# Shaping a nanobody interface against a HigA antitoxin

The target was a HigA family addiction module antitoxin from Acaryochloris: MLMHDPPHPGEVIQGLFLEPNEWTLTDVANALEVSPGNFSRLANGKISLSSDMAVRLSRVLGLEPLTWMRMQADHDIWNAQQENDHAELKRLAVKV

The starting binder was a nanobody of 122 residues: EVQLVESGGGLVQPGGSLTLSCAASGFTFSSYYMAWYRQAPGKKRELVAGISTGGDPFYMDSVKGRFTISRDNAKNSVYLQMNSLRAEDTAVYYCARVNFRRFPYDEPEVSWGQGTLVTVSS

Co-folded model of the target and the binder:
Amino acid sequence: MLMHDPPHPGEVIQGLFLEPNEWTLTDVANALEVSPGNFSRLANGKISLSSDMAVRLSRVLGLEPLTWMRMQADHDIWNAQQENDHAELKRLAVKV
Amino acid sequence: EVQLVESGGGLVQPGGSLTLSCAASGFTFSSYYMAWYRQAPGKKRELVAGISTGGDPFYMDSVKGRFTISRDNAKNSVYLQMNSLRAEDTAVYYCARVNFRRFPYDEPEVSWGQGTLVTVSS
């Protein structure tokens, strides 16, 4: 089941990790060993979360790497469905 | 509308265990991140643990290894298993629903229950 209007991973990063812990984007970027500019773009939803970043986020913030990747996938699939859900396509018949 | 009802709090000795429960209603439970927060006397309410829609938990350092958050989407419920309790865990514990906003970034809207008191004392 797809989540209605699922957050971009950057919303989760800021809303559940940065703000509750009063961490700055720079502090977290340093802990991740990535540039603050690149991390800021991720945190603000300007770029997609890569698998390498998912592993880094898992080490530094928590959650499993797959959880981070699922957030990105859920967000992307929902947006694709808003553009066109392809309801006119037909399921192919499966032969026994 | 949104209702979150915590239960399971009580008095327990150091080293003891409690299980907190949260019954949710008035919203599509499986579509939201859920969390437990706590507030000790004289302190700010703080995040304790959270759980994604798919059931992946995360924990603040102060409780990692001692607490386990879980959810049951069929029962619209969130749980917090608390083990190896310490005096500093004494607080009112709140179940929370986290509603993320779209970009540009803004603080999530968090809905709270009334809380359940946990007292850890000799």
């Amino acid at each position: 089941m797809l989540m209605h209007d699922p957050p971009h991973p950057g919303e989760v990063i800021q809303g559940l990790f940065l703000e509750p812990n009063e961490w700055t984007l720079t502090d977290v970027a340093n802990a991740l060993e990535v540039s603050p500019g690149n991390f800021s773009r991720l945190a603000n939803g300007k770029i997609s979360l890569s698998s390498d970043m998912a592993v880094r986020l898992s080490r530094v913030l928590g959650l499993e790497p797959l959880t981070w990747m699922r957030m990105q996938a859920d967000h992307d699939i929902w947006n694709a469905q808003q553009e066109n859900d392809h309801a006119e396509l037909k399921r192919l018949a499966v032969k026994v | 509308e949104v209702q979150l009802v915590e239960s399971g709090g009580g008095l327990v000795q150091p080293g003891g265990s409690l299980t907190l429960s949260c019954a949710a209603s008035g919203f599509t439970f499986s579509s939201y991140y859920m969390a437990w927060y706590r507030q000790a006397p004289g302190k700010k309410r703080e995040l304790v643990a959270g759980i994604s829609t798919g059931g992946d938990p995360f924990y603040m350092d102060s409780v990692k290894g001692r607490f386990t958050i879980s959810r049951d989407n069929a029962k619209n419920s969130v749980y917090l298993q608390m083990n190896s309790l310490r005096a500093e865990d004494t607080a009112v514990y709140y179940c929370a629903r986290v509603n993320f906003r779209r970009f540009p970034y803004d603080e999530p809207e968090v809905s709270w229950g009334q809380g359940t008191l946990v007292t850890v004392s000799s």

The site combined a helical stretch around target V12, G15 and L16 with neighboring loops and a patch around target L63 and R70. Binder Y33 in CDR1, F58 in CDR2, and V98 and F100 in CDR3 gathered around target L16. Salt bridges joined binder D56 to target R70 and binder R102 to target D5.

All structures and binding effects here were computed, and would need experiments to confirm them. Numbering runs sequentially along each chain and follows no antibody scheme.

## CDR2 and CDR3 across the site

For the first binder mutant, D56→K/R102→T, the predicted binding verdict was unfavorable. The swaps removed the salt-bridge partners of target R70 and D5, and the mutant could not be placed reliably on the target. Lysine near target R70 plausibly turned attraction into repulsion, but the effects of the swaps could not be separated. The starting design was retained.

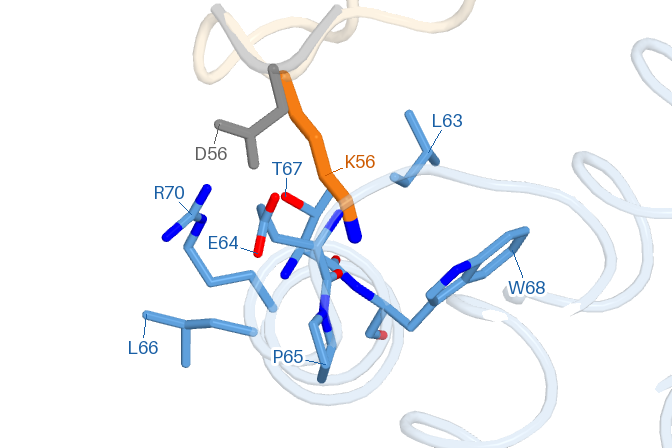
Binder D56→K laid onto the earlier pose near target T67 and R70, with the old side chain gray, the new one orange and target residues blue. Only one of the repeated predictions is pictured each time, with dashes for its possible hydrogen bonds; some don't hold up in repeat predictions, and the text doesn't count them.

With F58→W, recognition of the target was predicted to continue essentially unaltered. Tryptophan rested against target L16 and L63 as phenylalanine had, while binder Y33 gained contact with target M3. This hydrophobic patch seemed to accept a larger aromatic ring without rewarding it, and F58 stayed.

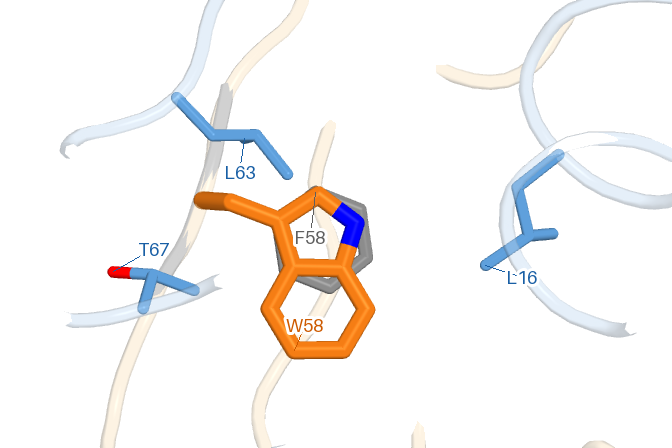
Binder F58→W beside target L16, L63 and T67.

The T53→S/E109→F mutant, set against the starting design, was a far stronger predicted binder. In CDR2, serine only grazed target M3, which threonine had pressed against. In CDR3, E109 had made no lasting contact, whereas F109 hydrogen-bonded through its backbone to target E19. Binder V98 gained contact with target G15, while binder F103 left target H8, G10 and A43, and binder D56 and D61 came near the like charges of target D74 and E64.

Removing a negative charge near target E19 may have let CDR3 settle against the helix, although neither swap was tested alone. Both were carried forward.

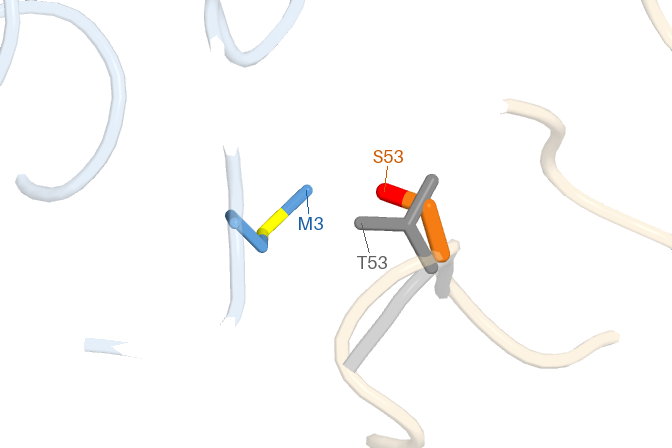
Binder T53→S beside target M3.

## In and around CDR2

Once F58→Y/Y59→R was in the sequence, predicted affinity was far lower than for the best design so far. Binder F58 had lain against target L16, L63 and T67, with Y59 just brushing target L63. The mutant had no dependable bound structure. A hydroxyl in a hydrophobic patch, a new charge beside it, or both could have been responsible, and the pair was dropped.

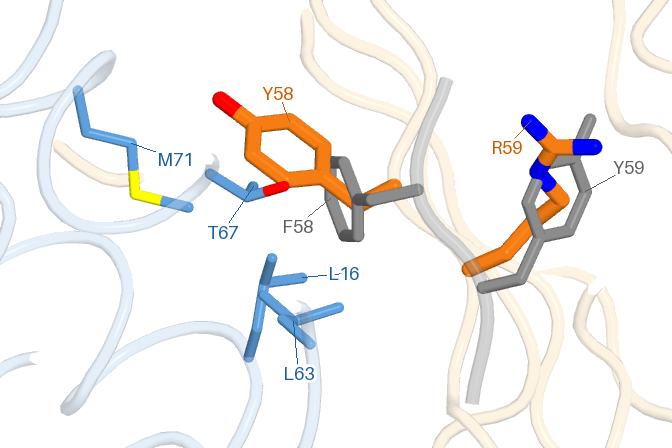
Binder F58→Y/Y59→R with target L16, L63, T67 and M71.

For G54→Y, the computed binding verdict was unfavorable. Glycine had scarcely reached target M3, whereas tyrosine lay against target R70 and D74 and hydrogen-bonded to the latter. These added contacts did not explain the decline. Glycine permits backbone shapes that other residues resist, so CDR2 may have been strained. G54 stayed.

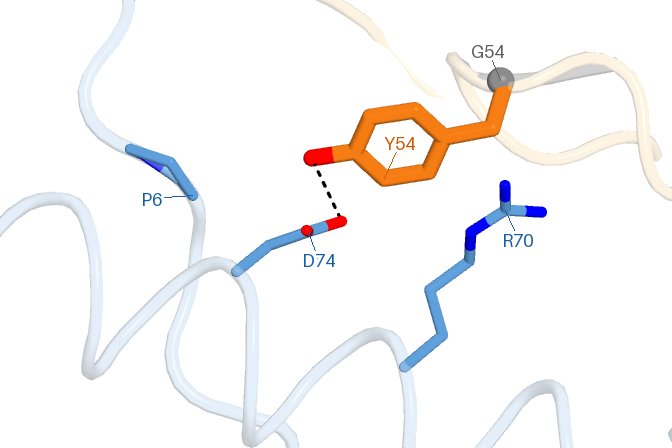
Binder G54→Y with target P6, R70 and D74.

With A35→L/F58→Y, recognition was predicted to deteriorate sharply. Binder A35 in CDR1 had sat just within reach of target L16, which binder F58 also contacted, and no trustworthy placement emerged for the mutant. Leucine may have crowded this space, or the tyrosine hydroxyl may have been costly to bury. Neither was kept.

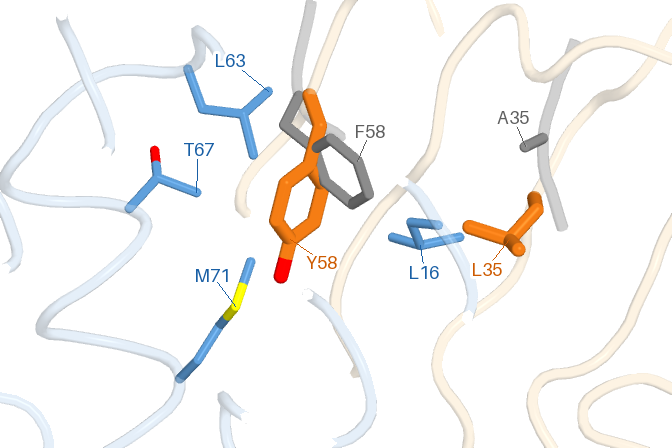
Binder A35→L/F58→Y with target L16, L63, T67 and M71.

The A35→I/F58→I mutant was modelled as a far weaker binder than the best design so far. Its position on the target was again uncertain, leaving no new contacts to interpret. Extra bulk at binder position 35 and loss of the flat ring at 58 were both plausible causes, and the pair was set aside.

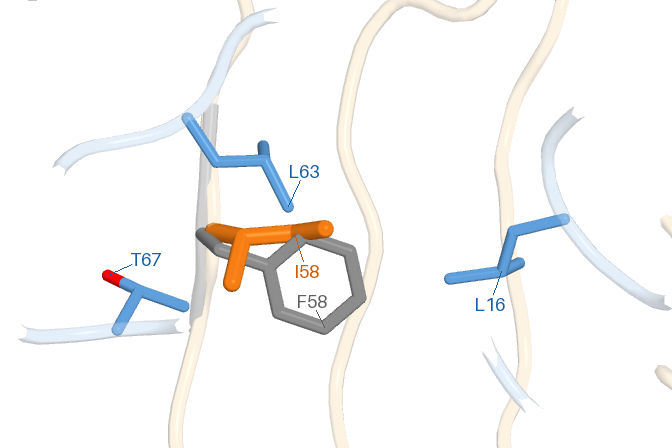
Binder F58→I laid onto the earlier pose near target L16, L63 and T67.

## The end of CDR3 and the interface rim

Once V110→T was in place, predicted affinity was higher. Valine had only skimmed target G15, E19 and P20. Threonine, similar in shape but bearing a hydroxyl, hydrogen-bonded to the backbone of target G15, while its own backbone bonded to target E19. The gain could have come from those bonds or from removing a hydrophobic group from polar surroundings. This mutant became the best design so far.

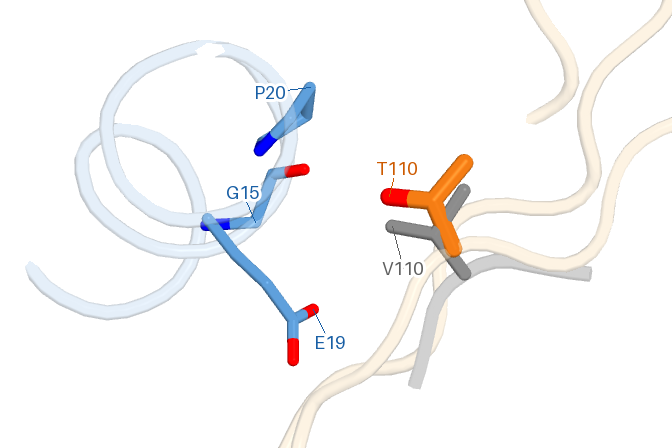
Binder V110→T with target G15, E19 and P20.

For Y59→N/F109→R, the predicted verdict on binding was strongly unfavorable. Binder position 59 remained marginal to target L63. Arginine at 109 lay along target Q14, G15 and E19 but lacked the backbone bond F109 had made, and binder T110 lost its hydrogen bonds. A positive charge near target E19 thus guaranteed nothing, though either swap could have caused the drop. Both were discarded.

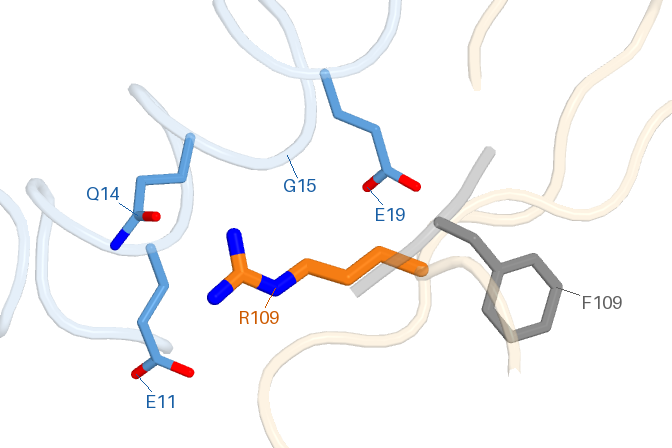
Binder F109→R with target E11, Q14, G15 and E19.

With T28→S/S31→Q, recognition was expected to remain much the same. In CDR1, S31 had made glancing contact with target H4, while T28 and the new residues had no steady partner. These positions appeared too peripheral to matter much, and the swaps were not adopted.

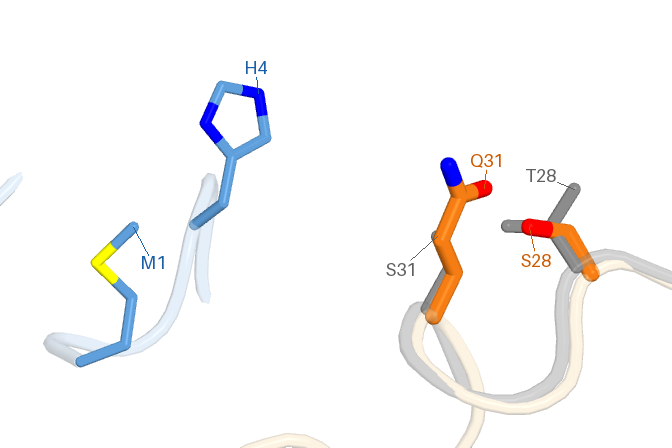
Binder T28→S/S31→Q with target M1 and H4.

The Y59→K mutant, compared with the best design so far, was a weaker predicted binder. Tyrosine and lysine alike only brushed target L63, so the contacts offered no explanation. The aromatic ring may have supported the shape of CDR2, and Y59 was retained.

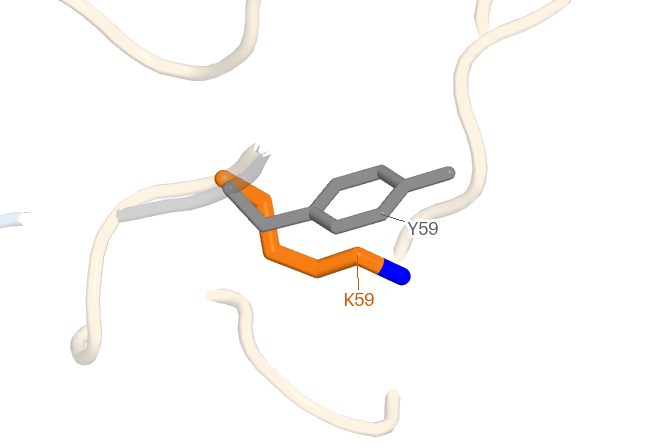
Binder Y59→K, with no target residue close enough to be drawn.

## Along CDR3

Once P108→R was introduced, computed affinity was about unchanged. Either residue made only slight contact with target E19. Binder F109 and T110 lost their hydrogen bonds, while binder L47 met target L16, and binder R101 and R102 bonded to target N44 and E11, respectively. The gains and losses may have balanced, and P108 stayed.

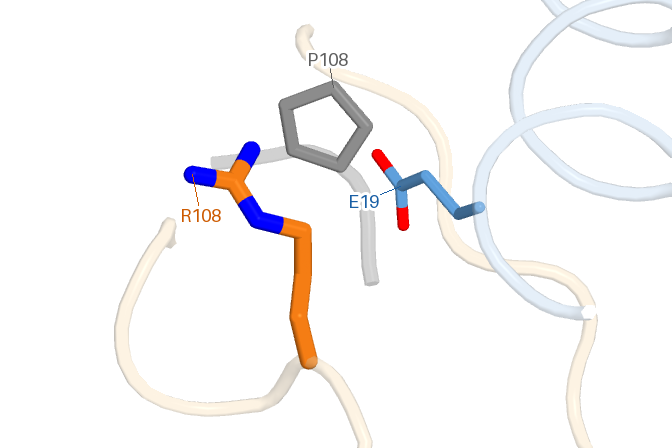
Binder P108→R beside target E19.

For R102→L, the modelled binding verdict was unfavorable. Arginine had hydrogen-bonded to the backbone of target D5, whereas leucine leaned on target E11 and N44. Binder F109 also lost its backbone bond to target E19, as binder T110 gained a bond to that residue. A hydrophobic side chain probably suited this polar area less well, and R102 was kept.

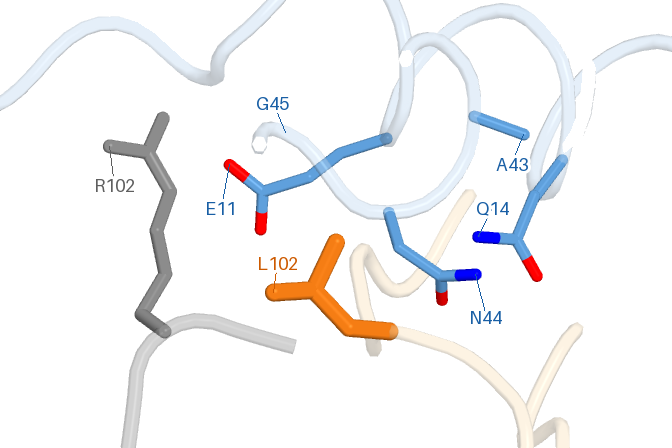
Binder R102→L with target E11, Q14 and N44.

With T110→G, recognition was predicted to hold roughly steady. Glycine gave up the bonds to target G15 and E19, while binder L47 and R102 gained contact with target L16 and E11, respectively. Those contacts may have compensated, or the earlier benefit of threonine may have come mainly from losing valine. T110 remained.

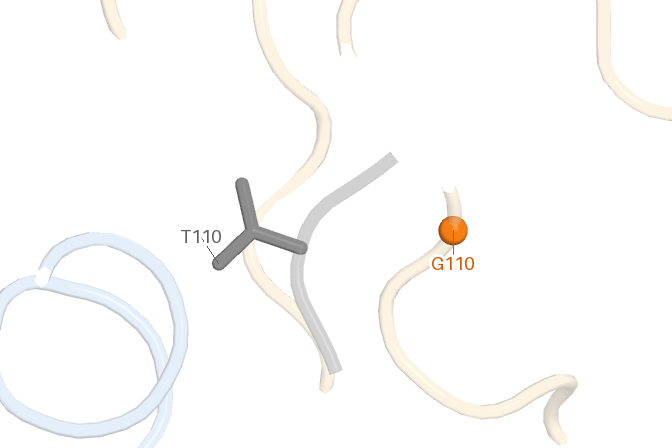
Binder T110→G, with no target residue near enough to be shown.

The P108→S mutant was predicted to bind about as well as the best design so far. Serine skimmed target E19 just as proline had, with no changes elsewhere. The loop apparently did not depend on proline's rigidity here, and the swap was not carried forward.

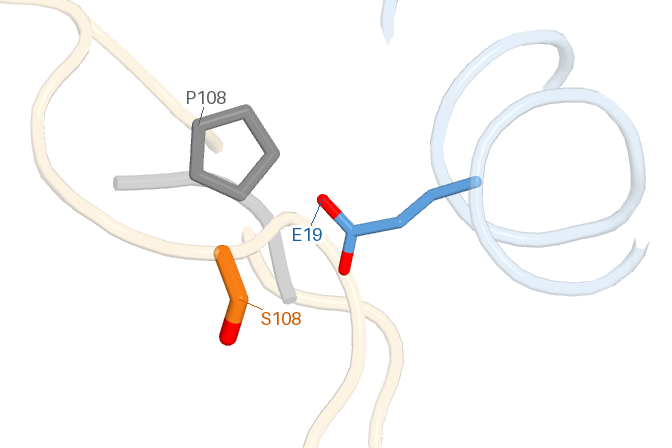
Binder P108→S beside target E19.

Once Y59→I/V98→S was in the sequence, expected affinity was far lower. Binder position 59 still only grazed target L63, but serine lost the close fit valine had made with target G15 and L16. Binder F100 gained contact with target G15, and binder F109 lost its backbone bond to target E19. Poorer hydrophobic packing was a plausible cause, yet replacing Y59 alone had already proved costly. Neither swap was kept.

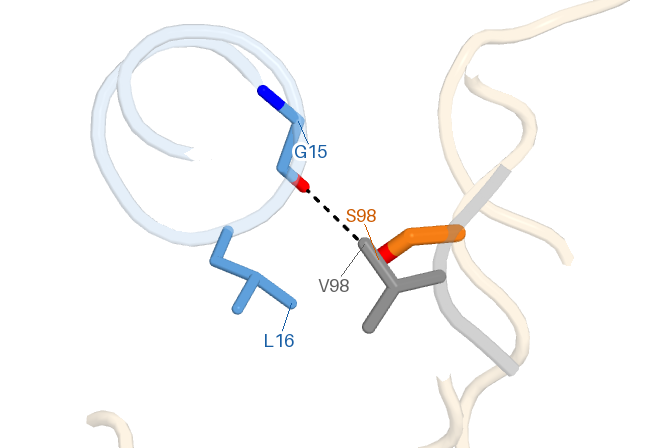
Binder V98→S with target G15 and L16.

For V98→M, the predicted binding verdict was neutral. Methionine stayed against target L16 while giving up close contact with target G15. This suggested that hydrophobic cover for that leucine mattered more than the exact side-chain shape. V98 was retained.

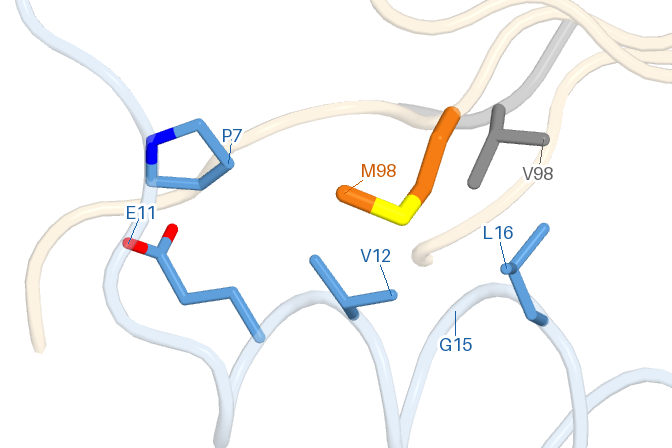
Binder V98→M with target V12, G15 and L16.

## The whole interface

The best design overall carried T53→S/E109→F/V110→T: EVQLVESGGGLVQPGGSLTLSCAASGFTFSSYYMAWYRQAPGKKRELVAGISSGGDPFYMDSVKGRFTISRDNAKNSVYLQMNSLRAEDTAVYYCARVNFRRFPYDEPFTSWGQGTLVTVSS

It was predicted to bind far better than the start, with moderate confidence in the modelled interface.

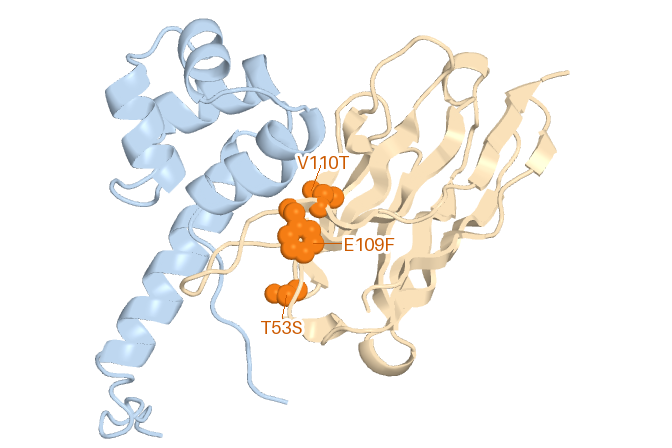
The final complex, with the target pale blue, the binder pale orange and side chains that differ from the start as orange spheres.

The predictions favored a hydrophobic center over target V12, L16 and L63, supplied by binder Y33, F58, V98 and F100. Tryptophan was tolerated at binder position 58 and methionine at 98. Binder framework residues Y37, L47, M60 and W112, which were never varied, extended the interface over target F17 and P20.

Around that center, the favored binder kept an acidic D56 facing target R70 and a long hydrogen-bond donor, R102, reaching target D5. Near target E19, it carried an uncharged F109, introduced together with S53, and threonine at 110, where glycine did about as well. Binder positions 28, 31 and 108 tolerated the swaps tried.

The predictions argued against tyrosine at binder position 54, lysine at 59 and leucine at 102. Bulk at 35, tyrosine or isoleucine at 58, serine at 98 and positive charges at 56 or 109 also warranted caution, although each was seen only alongside another swap.